The target was a PPE family domain-containing protein from Pseudofrankia, possibly a single domain of it, and the binder was a helical minibinder of 84 residues. Every structure and binding outcome described here was a computational prediction, and none came from an assay.

Target sequence: MSTVSSLPYLGTTANGSSSRQWSQQPGALFAGLAGPAVPAQDTYRAQAELFLQRIHTWLERVTPSIPQVAQFIPPTVVAVELYRARRTQESLAHASSIAMSLQQVIAMNPALPPL

Starting binder: SKRERVKERMKRILKILGLPVPDDIEEMAEAIRKEAEKRGLSPALALKNARFLFLIARGASSSELEEMLEEIEKALDKAIKAAQ

In silico complex, binder last:
């Protein structure tokens, strides 16, 4: 009985059960979260963990050489605090935003390691 | 046990900072983070403290936590000497 309807991203919203579109954070997760029919808490937590682990590793590796990336440390601390508070969806949104910013830094400096 | 070594190492860090020693490891880590922030210690220390708290929340092994605490002690010692 999974959802067969695929694209009511209509914002049309007729307000029926469409509030689901808002909950899927369309911008931050444009990867098409069509996999599980209902995102489970474990899914948000696992994604936040993956992003945070990569962000931590990257920042520790790069900050000694390019101190300007230290500006991303306070937002990373915030994302960790949200993760610790079990606000995993918010933590993921913050971590995704940080990751997008770091990807832009890497695009402008191709010698940097990938995220 | 390695869990006891983690706690003993955190107690040493708290003593270096002149802070009371809570019983709970998460409270210990939070106290270290807050004090380092208050003193304006280096961004590298802030990142390591955040990673330590992240590892605790993720359920990391005592070995991982001990490795992170060694890095934190080293970073803290460097930051305190630089602030003197």
């Amino acid at each position: 009985m999974s959802t067969v309807s695929s694209l009511p991203y209509l914002g049309t919203t007729a307000n029926g059960s469409s509030s689901r579109q808002w909950s899927q954070q369309p911008g931050a997760l444009f990867a098409g979260l069509a996999g599980p029919a209902v995102p489970a808490q474990d899914t948000y937590r696992a994604q936040a963990e993956l992003f945070l682990q990569r962000i931590h590793t990257w920042l520790e590796r790069v900050t000694p050489s390019i101190p300007q990336v230290a500006q991303f440390i306070p937002p990373t601390v915030v994302a960790v605090e949200l993760y610790r508070a079990r606000r995993t969806q918010e933590s993921l949104a913050h971590a995704s935003s940080i990751a997008m910013s770091l990807q832009q830094v890497i695009a402008m400096n191709p010698a940097l390691p990938p995220l | 046990s390695k869990r006891e070594r983690v706690k003993e190492r955190m107690k040493r860090i708290l003593k270096i900072l002149g802070l009371p020693v809570p019983d709970d490891i998460e409270e210990m880590a939070e106290a270290i983070r807050k004090e380092a922030e208050k003193r304006g210690l280096s961004p590298a220390l802030a990142l390591k403290n955040a990673r330590f708290l992240f590892l605790i929340a993720r359920g990391a092994s005592s070995s991982e936590l001990e490795e992170m605490l060694e890095e934190i002690e080293k970073a803290l010692d460097k930051a305190i000497k630089a602030a003197q």

The site was a helical surface on which the target's hydrophobic Leu52, Leu59, Ile73, Val77 and Val80 lay among polar and charged side chains. The binder met it mainly with helix 3, packing Leu47, Ala50 and Phe54 against the hydrophobic residues, while helix 2 formed salt bridges with the target's Glu81 and Arg84. Each variant was built on, and compared with, the best design so far, called the template.

The first variant had glutamine in place of Glu30, methionine in place of Pro43 and isoleucine in place of Ala57, and its interaction with the target was predicted to be strongly disfavoured. Glu30, on helix 2, had paired with the target's Arg84. On helix 3, Pro43 had only grazed the surface, while Ala57 had nestled against the target's Tyr83 and Arg84. Lost charge or crowding may have mattered, but no reliable complex emerged to show which.

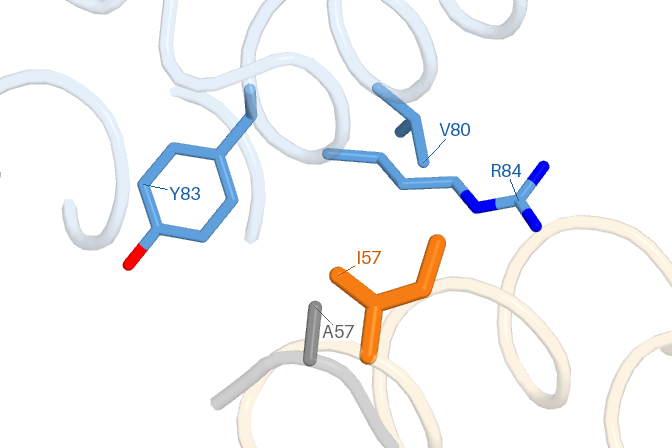
Isoleucine (orange) in place of the binder's Ala57 (gray), with the target's Val80, Tyr83 and Arg84 in blue. In every panel, a dashed line is a polar contact in that particular model; the discussion ignores those that don't recur across predictions.

With valine in place of Ala46 and tyrosine in place of Arg51, both on helix 3, predicted binding fell far below the template's. The binder could no longer be placed with confidence. Ala46 had made little contact, whereas Arg51 had lain against the target's His56, hydrogen-bonded to Thr57 and formed a salt bridge with Glu60. Tyrosine lacks the charge for that bridge, a plausible cost, though neither replacement was tested alone.

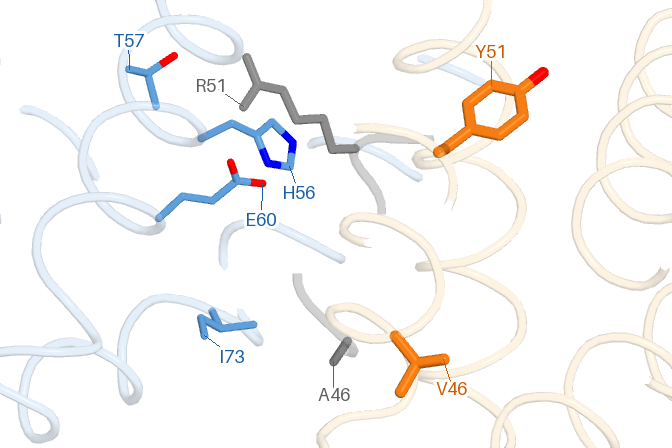
Tyrosine in place of Arg51 and valine in place of Ala46, overlaid on the template's pose beside the target's His56, Thr57, Glu60 and Ile73.

Glutamine in place of Glu30, with tyrosine in place of Ala46, greatly loosened the modelled grip and left the binder's position uncertain. Glutamine again removed a charge facing the target's Arg84. Tyrosine put a large ring where a methyl group had brushed the target's Ile73 and Val77, perhaps more than the space allowed.

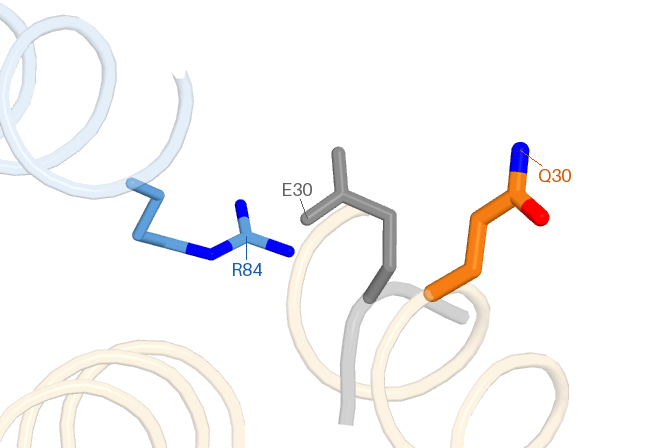
Glutamine in place of Glu30, overlaid on the template's pose beside the target's Arg84.

With leucine in place of Pro43 and lysine in place of Leu53, the computed interaction was heavily disfavoured, and no dependable arrangement was found. Leu53, on helix 3, had rested on the target's Arg84. An arginine's hydrocarbon stem can pack against leucine, but its charged tip would be expected to repel lysine. The effect of losing the rigid proline could not be separated out.

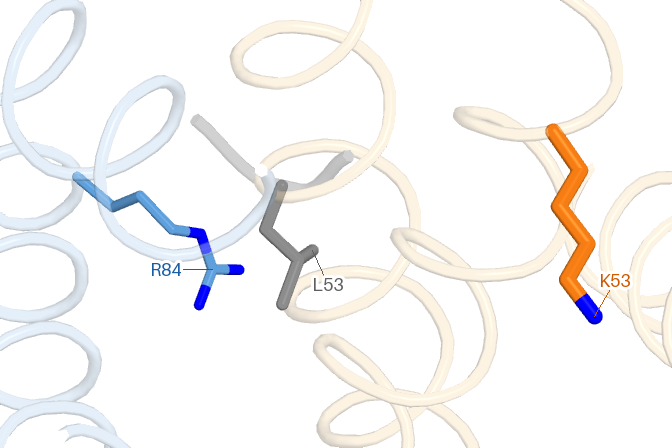
Lysine in place of Leu53, superimposed on the template's pose next to the target's Arg84.

Aspartate in place of Glu30, valine in place of Pro43 and glutamate in place of Arg58 sent predicted binding sharply down. Arg58, on helix 3, had leaned on the target's Glu49 and hydrogen-bonded to Gln53. Reversing its charge probably set one acid against another, although with several replacements and no trustworthy complex this remained an inference.

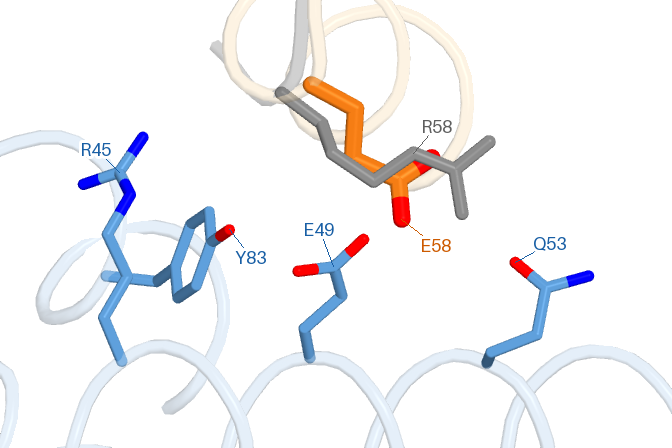
Glutamate in place of Arg58, with the target's Arg45, Glu49, Gln53 and Tyr83.

With glycine in place of Ala57 and nothing else, the modelled grip slackened greatly. The backbone hydrogen bond to the target's Arg45 survived, but the packing against its Tyr83 and Arg84 vanished. A single methyl group thus seemed to matter a great deal, perhaps both by filling space and because alanine supports a helix better than glycine does.

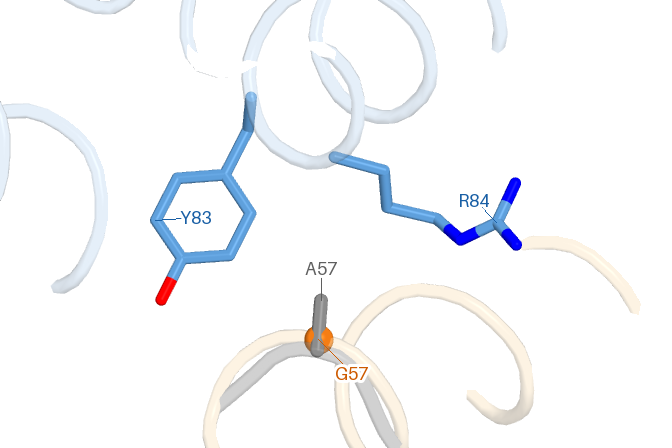
Glycine in place of Ala57, with the target's Tyr83 and Arg84.

For the variant with phenylalanine in place of Leu53 and glutamine in place of Arg58, interaction was predicted to be much less favourable. The new side chains still touched the target's Arg84 and Glu49 respectively, and the binder's Phe54 even gained contact with the target's Gln53 and His56. Position 58, however, lost its charge and its hydrogen bond to Gln53. Those losses, or the bulkier residue at 53, may have outweighed the added packing.

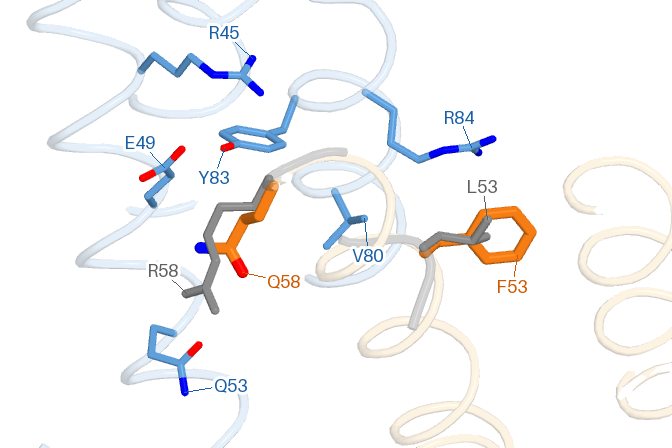
Glutamine in place of Arg58 and phenylalanine in place of Leu53, with target residues including Glu49, Gln53, Tyr83 and Arg84.

Aspartate in place of Glu30, methionine in place of Glu37 and aspartate in place of Ser62 brought predicted binding up. Asp30 kept the salt bridge to the target's Arg84, though it sat near the like charge of Glu81. Position 62, on helix 4, made no steady contact before or after. Glu37 had made none either, but Met37 reached from helix 2 onto the target's Pro74 and Val77. The binder's Arg33, Lys48 and Arg58 also gained packing, while Ala50 eased away from the target's Val77. Covering more hydrophobic surface with methionine was a likely, though unisolated, explanation. All three replacements entered the template.

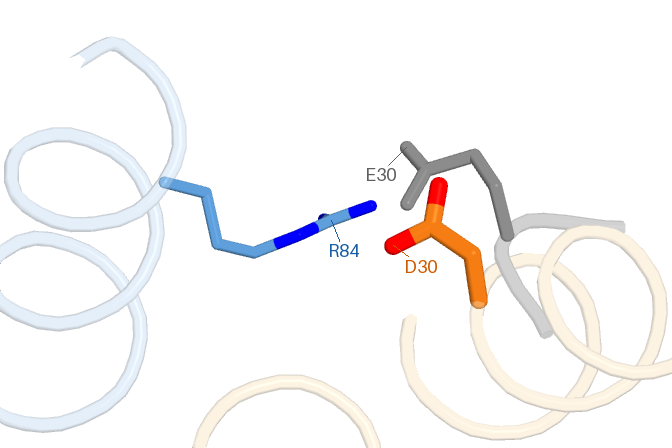
Aspartate in place of Glu30, with the target's Arg84.

With threonine in place of Ala46, the computed interaction was favoured. Alanine had held no lasting contact in this template, whereas threonine settled against the target's Ile73, although the binder's Lys48 stopped packing against the target's Glu60. A modest increase in size apparently closed a gap. The similarly shaped valine had been tried only alongside the loss of Arg51, which could have masked any benefit. Thr46 was carried forward.

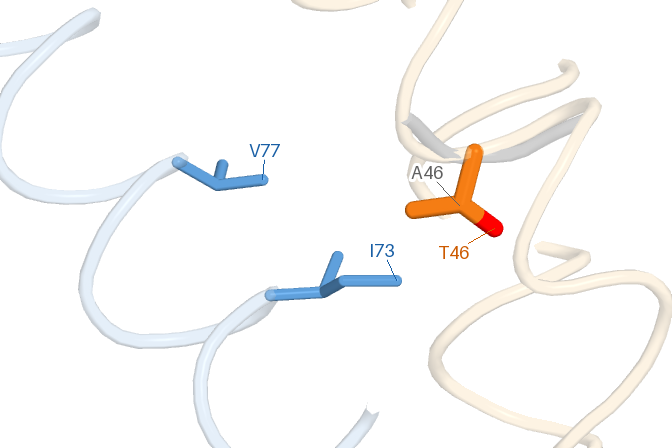
Threonine in place of Ala46, with the target's Ile73 and Val77.

Arginine in place of Lys48 and asparagine in place of Arg58, both on helix 3, loosened the predicted grip. Lys48 had formed a salt bridge with the target's Glu60, which arginine scarcely reached despite having the same charge. Asn58 hydrogen-bonded to the target's Glu49 and Tyr83 but no longer packed against the tyrosine. The new bonds seemingly did not repay these losses, and the template stood.

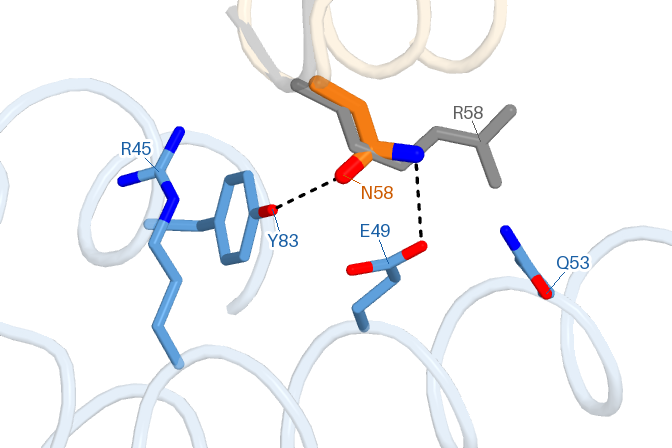
Asparagine in place of Arg58, with the target's Arg45, Glu49, Gln53 and Tyr83.

With glutamate in place of Leu47 and tryptophan in place of Leu53, interaction was predicted to be strongly disfavoured, and no convincing complex formed. Leu47 had sat against the target's Leu59, Glu60 and Ile73, so glutamate would probably have been partly buried beside another acid. Tryptophan may also have been too large for the spot on the target's Arg84.

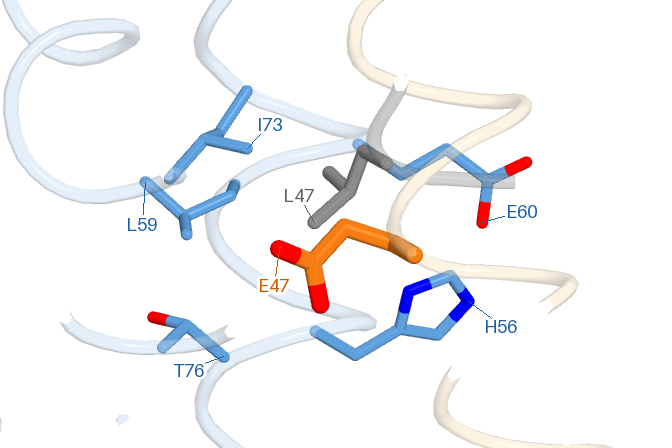
Glutamate in place of Leu47, with the target's His56, Leu59, Glu60, Ile73 and Thr76.

Glutamate in place of Thr46 took predicted binding down from the template's. It still touched the target's Ile73, and the binder's Glu26 gained a salt bridge to the target's Arg84, but Met37 came away from the target's Pro74 and Val77. The longer, charged side chain may have disturbed this neighbouring hydrophobic patch. Threonine stayed.

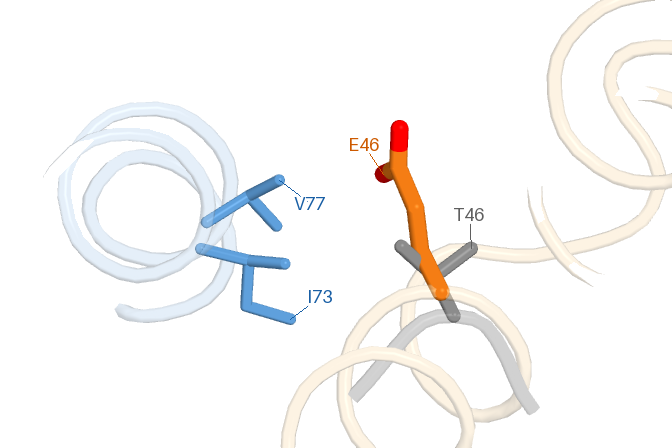
Glutamate in place of Thr46, with the target's Ile73 and Val77.

With leucine in place of Glu71, on helix 4, the modelled grip became far looser. Glu71 had lain near the target's Glu60, so removing its charge might have seemed helpful. Yet leucine found no steady partner, Arg33 lost its packing against the target's Val77, and Met37 left the target's Pro74 and Val77. The local contacts did not explain these distant losses.

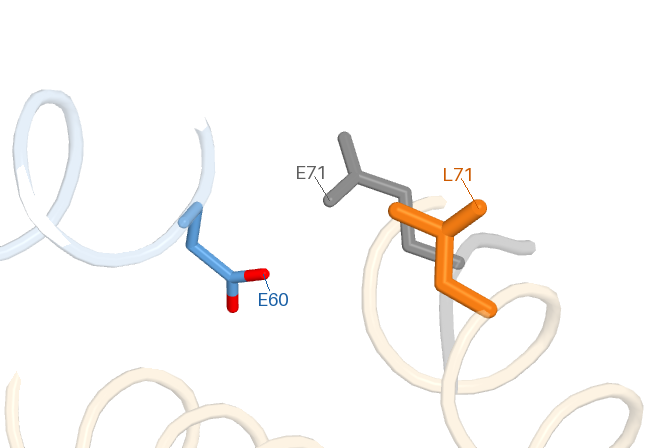
Leucine in place of Glu71, with the target's Glu60.

Methionine in place of Asp30, phenylalanine in place of Arg33 and methionine in place of Arg51 lowered predicted binding steeply. Phe33 and Met51 preserved packing against the target's Val77 and His56 respectively. Gone, however, were the replaced residues' salt bridges to the target's Arg84, Glu81 and Glu60, along with hydrogen bonds to its Thr57 and Gln53. Taken together, these positions appeared to need more than hydrophobic bulk.

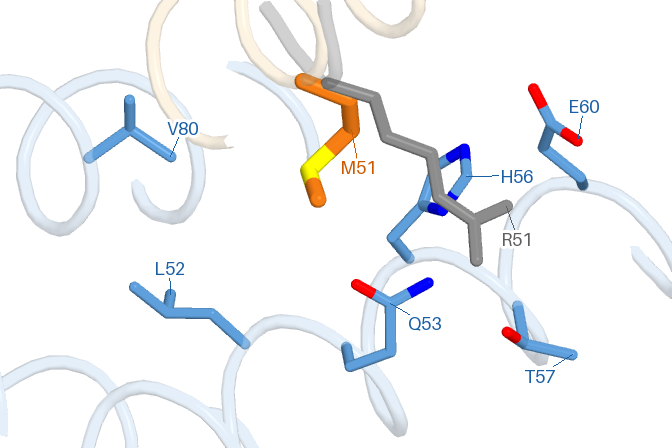
Methionine in place of Arg51, with target residues including His56, Thr57 and Glu60.

With isoleucine in place of Leu47 and serine in place of Ala50, interaction was predicted to be favoured. Ile47 kept leucine's contacts with the target's Leu59, Glu60 and Ile73 and added His56. Ala50 had only skimmed that histidine, whereas serine's hydroxyl allowed a hydrogen bond to it. Elsewhere, Lys48 regained packing against the target's Glu60, and Arg51 lost its hydrogen bond to the target's Thr57. Closer engagement of His56 plausibly explained the gain, and the pair joined the template together.

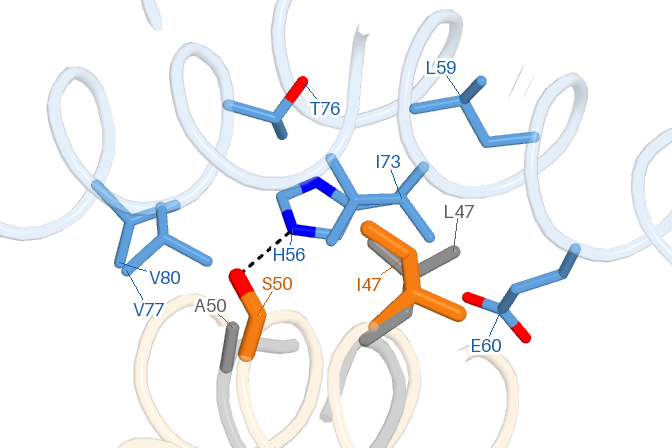
Isoleucine in place of Leu47 and serine in place of Ala50, with target residues including His56, Leu59, Glu60 and Ile73.

With lysine in place of Arg58, the predicted grip neither tightened nor loosened appreciably. Lysine lay against the target's Glu49 and Tyr83 just as arginine had, suggesting that either long, positive side chain could serve. The template kept arginine.

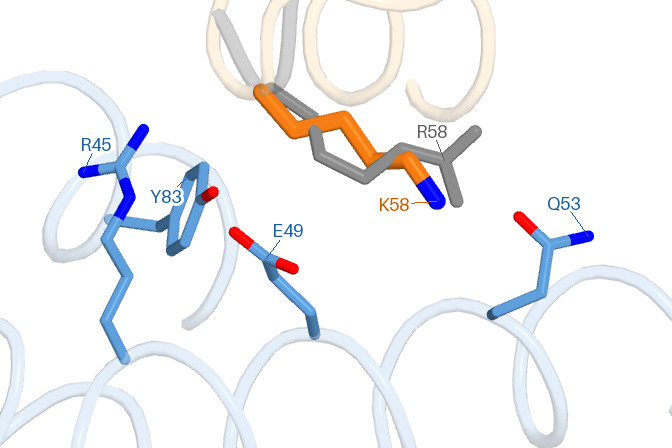
Lysine in place of Arg58, with the target's Arg45, Glu49, Gln53 and Tyr83.

The best design overall therefore differed from the start by carrying Asp30, Met37, Thr46, Ile47, Ser50 and Asp62. It was predicted to bind far better, with a confidently modelled interface.

Final binder: SKRERVKERMKRILKILGLPVPDDIEEMADAIRKEAMKRGLSPALTIKNSRFLFLIARGASDSELEEMLEEIEKALDKAIKAAQ

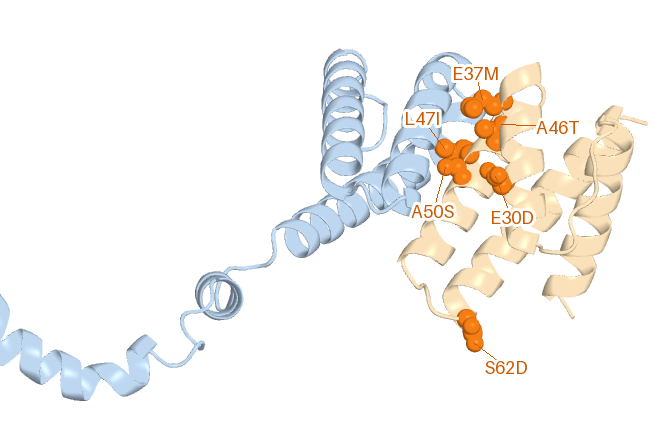
The whole final complex, with the target pale blue, the binder pale orange and side chains that differ from the start as orange spheres.

The predictions favoured a binder whose helix 3 fitted the target closely. Threonine at 46 and isoleucine at 47 met the target's Ile73, serine at 50 hydrogen-bonded to its His56, and alanine at 57 tucked against its Tyr83 and Arg84, with leucine at 53 also on that arginine. The aromatic Phe54 made broad contact but was never varied. From helix 2, methionine at 37 extended the hydrophobic cover to the target's Pro74 and Val77.

Around this core, the favoured designs kept complementary charges: acidic residues on helix 2 near the target's Arg84, with Glu26 making the final salt bridge, arginine at 33 for its Glu81, lysine at 48 and arginine at 51 for its Glu60, and arginine or lysine at 58 beside its Glu49. Single replacements argued against glycine at 57, glutamate at 46 and leucine at 71. Combined replacements argued, less specifically, against stripping the salt bridges, placing acids at 47 or 58, shortening 58 to a neutral amide, enlarging 57, or putting a positive charge or aromatic ring at 53.